Researcher: The target is a DUF3785 domain-containing protein from Clostridium: MNKLFQVKDLEFYEEDFVDDIKDYEDIIDIISELSPDLDYEMIEVAGSNGCCDETKKNYLVEIIGYIDENDEFVTKEERDAMGIIAHNKKFDLFVITVHKCTACSKWVISILE

The starting design is an 88-residue minibinder: NLSEEELRPPSEEEFERFIEIMERLAEKAYSPKLARDIYFKIDFLQRMFRRGEMTQYEFRSQIRKVRRFVEKSGISEELVRELEELLQ

In silico complex, binder last:
């Protein structure tokens, strides 16, 4: 088993990832770097959870961020720390979400941009 | 600088109209992965709106992004028209 990152007590293994891991290497690097400061919550999803249909409850890790003028990822916390200077710049929303099924432990990354 | 109008939230009516369009888009998705991703986006947008974090700037940005996707994919000309109306 290959653990890619951990958020609090929640562990994420390569073999449990739903999609092709090669398509997400850069995103996983970002998540792994941020993971010591991340948290998760349990949510109920509106549609299928995409894995087993045993439950609609997923653990959600949500990283709200932006793409800045240099095409670089900046977290909401980093942008907020810029204060009034950040409000004078245009940022494009870029949200990294990680859903992990509470029943079968499969997990998926979904990007909102 | 974003204007005062761009910082205002969308009305509940406008927001719910956009969510309804996105739900119909999810039903027309050509793959399970696309449908899943649309529903996760719906869930996120609803969280953002409920937290009071949705501005008109971001709301209109999201409508334009969805419009471009629907237009390029050819999923529904009707949904493109509805998204254009919402931007007016």
């Amino acid at each position: 088993m290959n653990k890619l990152f951990q958020v609090k007590d929640l562990e994420f293994y390569e073999e449990d990832f739903v999609d092709d891991i090669k398509d997400y290497e850069d995103i996983i690097d970002i998540i792994s770097e941020l993971s010591p400061d991340l948290d998760y919550e349990m949510i109920e999803v509106a549609g299928s959870n995409g894995c087993c249909d045993e439950t609609k409850k997923n653990y959600l890790v949500e990283i709200i961020g932006y793409i800045d003028e240099n095409d670089e990822f900046v977290t909401k916390e980093e942008r907020d720390a810029m204060g009034i200077i950040a409000h004078n710049k245009k940022f494009d929303l870029f949200v990294i979400t990680v859903h992990k099924c509470t029943a079968c432990s499969k997990w998926v990354i979904s990007i909102l941009e | 600088n974003l204007s005062e109008e761009e910082l205002r939230p969308p009305s509940e009516e406008e927001f719910e109209r956009f969510i309804e369009i996105m739900e119909r888009l999810a039903e027309k998705a050509y793959s399970p992965k696309l449908a899943r991703d649309i529903y996760f986006k719906i869930d996120f947008l609803q969280r953002m709106f409920r937290r009071g974090e949705m501005t008109q700037y971001e709301f209109r940005s999201q409508i334009r992004k969805v419009r471009r996707f629907v237009e390029k994919s050819g999923i529904s000309e009707e949904l493109v028209r509805e998204l254009e109306e919402l931007l007016q």

How does it sit?

Modeller: All structures and binding outcomes here are computed, not measured. The binder's helix 2 supplies most of the interface. Its F40 rests against target V45, H99, V108 and S110, and F44 against target E62, L93, V95 and L112. Binder D37 hydrogen-bonds to target S110, while salt bridges join R36 to target D19, and R47 and R51 to target E62.

Researcher: Does N1L/D37S/Q62K hurt binding?

Modeller: Yes, predicted binding is far worse. In helix 2, the shorter S37 loses the hydrogen bond to target S110, and K33 replaces R36 in the bridge to target D19. Terminal L1 settles against target N88, and K62 in helix 3 engages target L112 and E113. Disturbing helix 2 may outweigh those gains.

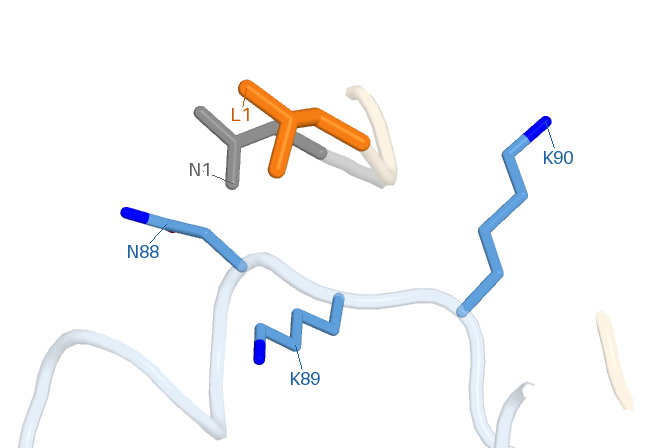
N1L near target N88, K89 and K90, with the old binder overlaid on the new pose (old side chain gray, new orange, target blue). In every panel, a dashed line is a polar contact in that particular model; the text goes by what most predictions agree on, which may be fewer bonds.

Researcher: Is L2M a help, a hindrance or neither?

Modeller: Neither, by prediction, so the starting design remains the incumbent. This loop leucine has no stable target contact, and methionine only grazes target H87 and N88.

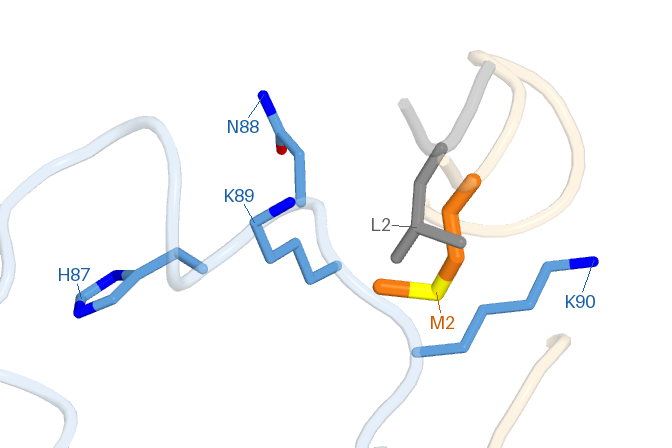
L2M beside target H87, N88, K89 and K90.

Researcher: Is binding worse or better with F40Q/R47Y?

Modeller: Far worse in the model, with no reliable bound arrangement. Helix 2 gives up both a well-packed ring and R47's bridge to target E62. Polar glutamine probably suits the patch around target V45 and V108 poorly, though the mutations aren't separated here.

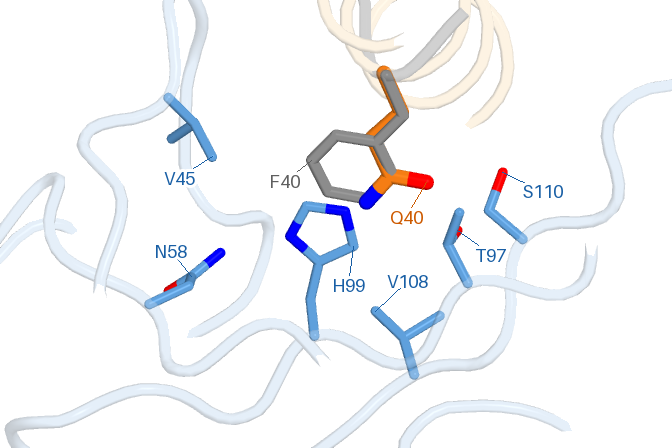
F40Q overlaid on the earlier pose, near target V45, H99, V108 and S110.

Researcher: Your verdict on K41R/R47Y: tighter, looser or the same?

Modeller: The same, roughly, as computed. In helix 2, R41 keeps lysine's contacts with target L112 and E113. Y47 only brushes target I64 and the bridges to target E62 vanish, but new contacts, including binder M48 against target L93, may compensate. That points to F40Q as the previous candidate's likelier problem.

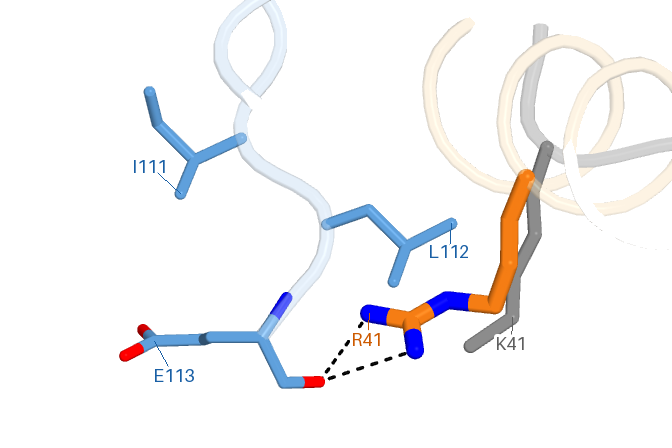
K41R beside target I111, L112 and E113.

Researcher: With M54L, would the binder hold on more firmly?

Modeller: Yes, it is predicted to, and this becomes the incumbent. Neither side chain at this loop position steadily touches the target, so local contacts don't explain it. Elsewhere, binder L2 gains a backbone hydrogen bond with target N88, and binder E6 pairs with target K90, suggesting an indirect effect.

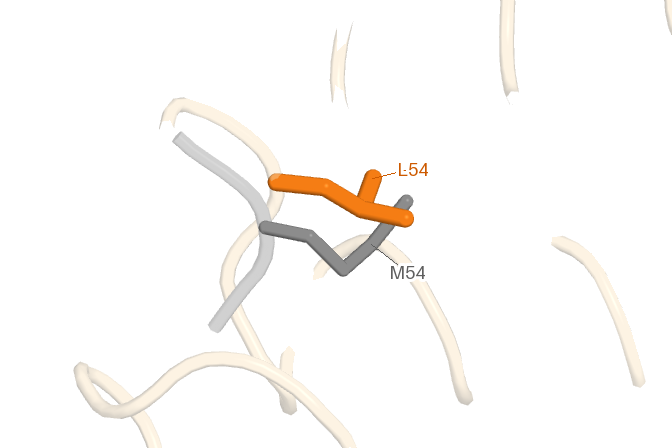
M54L, with no target residue close enough to draw.

Researcher: Does E6G/R47D/Q62Y hurt binding?

Modeller: Yes, severely in the prediction, and the binder can't be placed with confidence. The mutations remove loop residue E6's charge pairing with target K90, enlarge a helix 3 residue lying against target L112, and put an acid where R47 meets target E62. Repulsion there is a plausible contributor.

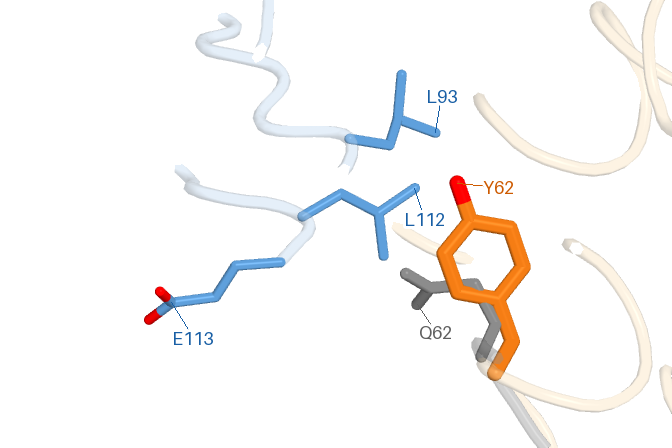
Q62Y near target L93, L112 and E113.

Researcher: Would you call D37Y/R47W a help, a hindrance or neither?

Modeller: A predicted hindrance. The binder docks differently: Y37 lies against target L93, V95 and L112 instead of bonding to S110, and W47 loses the bridge to target E62 without finding another partner. These bulky rings may not fit the original arrangement.

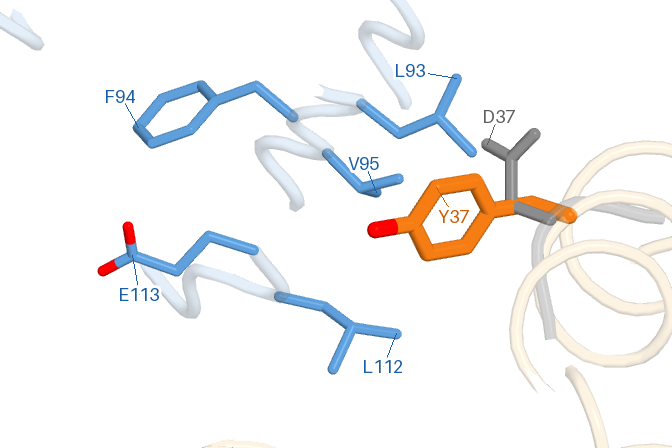
D37Y near target L93, V95 and L112, with the old binder overlaid on the new pose.

Researcher: Is binding worse or better with K33L/F40L?

Modeller: Far worse, as modelled. In helix 2, L33 leaves target D19, and L40 retains only target H99 from the ring's partners. Binder R36 and E6 also lose their salt bridges, though others form elsewhere. Either the missing positive charge near target D19 or the reduced packing could matter.

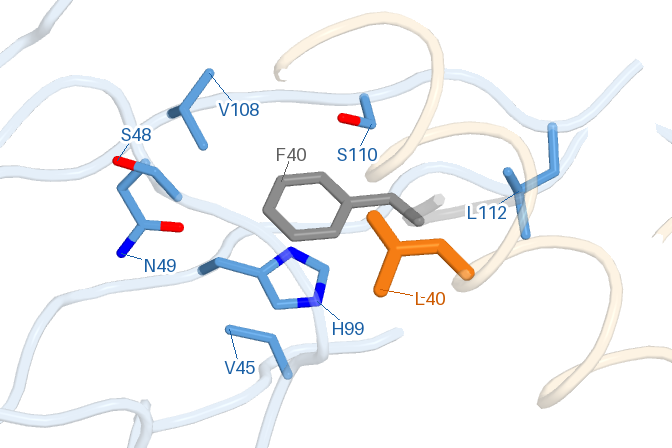
F40L among target V45, H99, V108 and S110.

Researcher: Tighter, looser or the same with Y39R/D43E/Y57R?

Modeller: Looser, by prediction. In helix 2, the longer E43 reaches target V45 and the A46 backbone, but R39 loses tyrosine's contact with target G47. In helix 3, R57 gives up target K90 and D92, and the binder's L2 also detaches from target N88. Those losses seem to dominate.

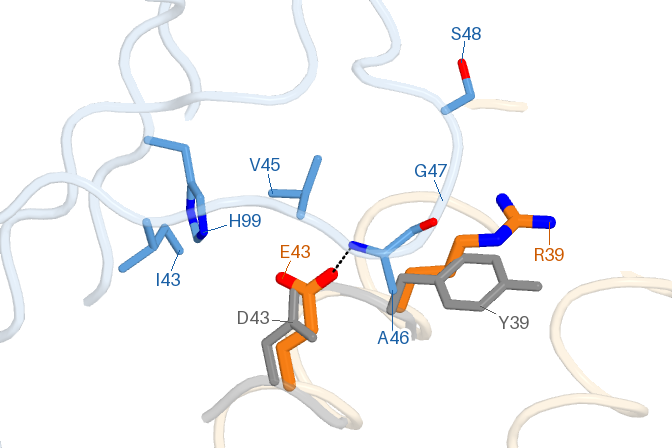
D43E and Y39R near target V45, A46 and G47.

Researcher: Would M22R/Y30K give a firmer hold?

Modeller: Yes, firmer in the model, and both join M54L in the incumbent. R22 in helix 1 now skims target L112, while loop position 30 still has no stable contact. Binder R47 adds a bridge to target E41. Extra positive charge may suit this acidic target, but neither mutation can be credited alone.

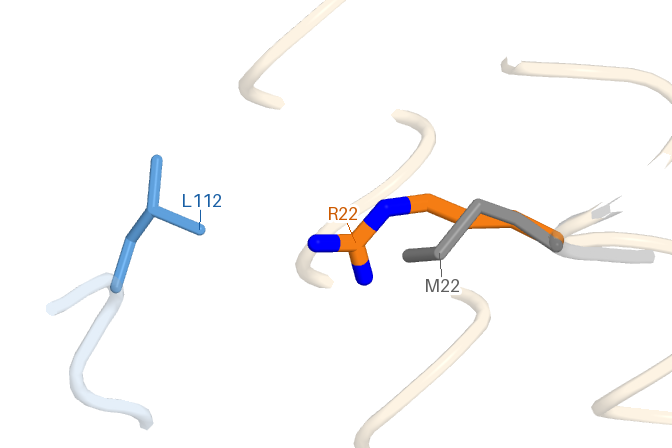
M22R near target L112.

Researcher: Does Y39R/D43E/R47E hurt binding?

Modeller: Yes, computed binding falls sharply. Along helix 2, R39 loses target G47 and E43 barely reaches target A46. E47 abandons target E41, L60 and E62, and binder R51's bridge goes too. Reversing a charge that faces glutamates is the likeliest cause.

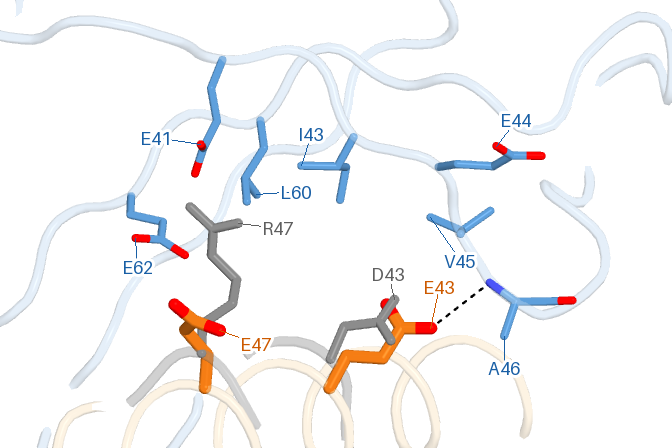
R47E and D43E near target E41, A46, L60 and E62.

Researcher: Is F69K a help, a hindrance or neither?

Modeller: A large hindrance, the model predicts. Neither residue at this helix 3 position has a lasting target contact. Binder L2 comes away from target N88 and K89, despite new contacts along helix 2. The phenylalanine may support the binder's own fold in a way charged lysine cannot.

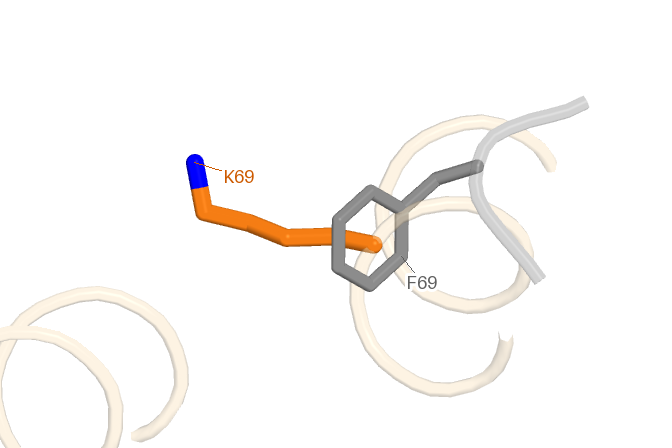
F69K, with no target residue near enough to show.

Researcher: Is binding worse or better with D37E/L54Y/K65R?

Modeller: Predicted to be worse. Binder E37 loses the bond to target S110 and brings its charge near target D19, probably unfavorably. Loop residue Y54 loses a faint touch on target L93. In helix 3, R65 adds a hydrogen bond to target E113's backbone, apparently not enough to compensate.

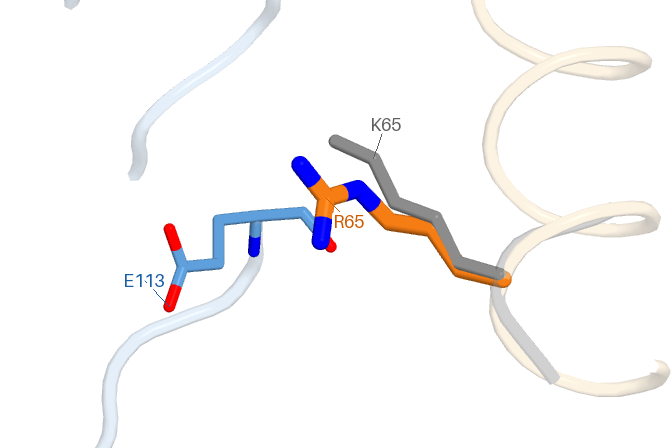
K65R beside target E113.

Researcher: Your verdict on R51K: tighter, looser or the same?

Modeller: About the same predicted binding, so the incumbent stays. Lysine drops this helix 2 position's bridge to target E62, which looks dispensable, perhaps because binder R47 also pairs with that glutamate.

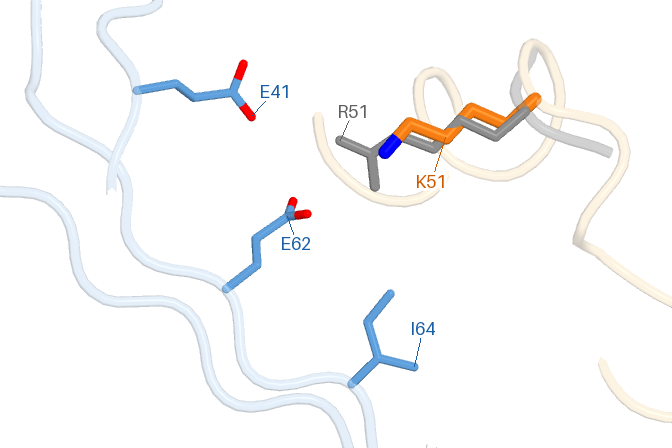
R51K near target E41, E62 and I64.

Researcher: With F40L/F59L/Q62H, would the grip be firmer?

Modeller: No, it is expected to be about as firm, and these aren't kept. Binder L40 again retains only target H99. In helix 3, position 59 stays off the interface, while H62 keeps glutamine's contacts and packs more against target E113. New hydrogen bonds from binder R36 and K41 to the target backbone may offset the lost ring. Leucine is thus tolerable here, which casts suspicion on K33L earlier.

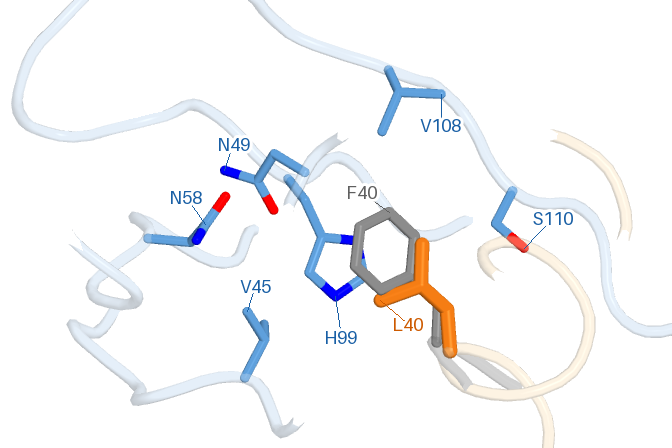
F40L near target V45, N49, H99 and V108.

Researcher: Does E16D/K41N/S61T hurt binding?

Modeller: No, it improves predicted binding and becomes the incumbent. In helix 2, N41 stays against target L112 and adds a hydrogen bond to the I111 backbone, a good match for a short amide. Position 16 in helix 1 remains out of contact, and 61 in helix 3 still grazes target D92. Binder K33 trades its bridge to target D19 for a hydrogen bond to target Y24. K41N is the plausible contributor, but isn't isolated.

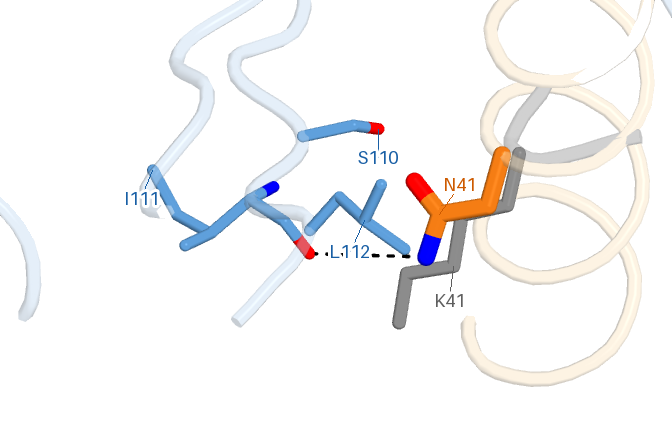
K41N beside target S110, I111 and L112.

Researcher: Which design is best overall?

Modeller: The one carrying E16D/M22R/Y30K/K41N/M54L/S61T, with a confidently modelled interface and far better predicted binding than the start: NLSEEELRPPSEEEFDRFIEIRERLAEKAKSPKLARDIYFNIDFLQRMFRRGELTQYEFRTQIRKVRRFVEKSGISEELVRELEELLQ

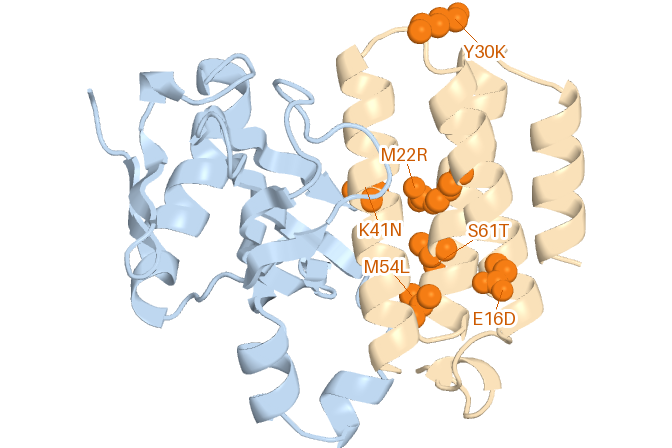
The final complex, target pale blue and binder pale orange, with side chains that differ from the start as orange spheres.

Researcher: What does this target want from a binder?

Modeller: The predictions favor a helix with hydrophobic side chains at 40 and 44, both phenylalanine in the best design, covering the target's strands. Around them, they favor aspartate at 37 for target S110, asparagine at 41 for the target's I111 backbone, positive residues at 33 and 36 near target D19, and arginine at 47 facing target E41 and E62. At the edges, binder L2 holds target N88 through K90, Y57 bonds to target D92, and Q62 and K65 meet target E113.

They argue against acids at binder position 47, glutamine at 40 and replacing D37, although that evidence comes from combined mutations. Positions away from the interface matter too: predicted binding favors leucine over methionine at 54, and strongly disfavors lysine in place of F69.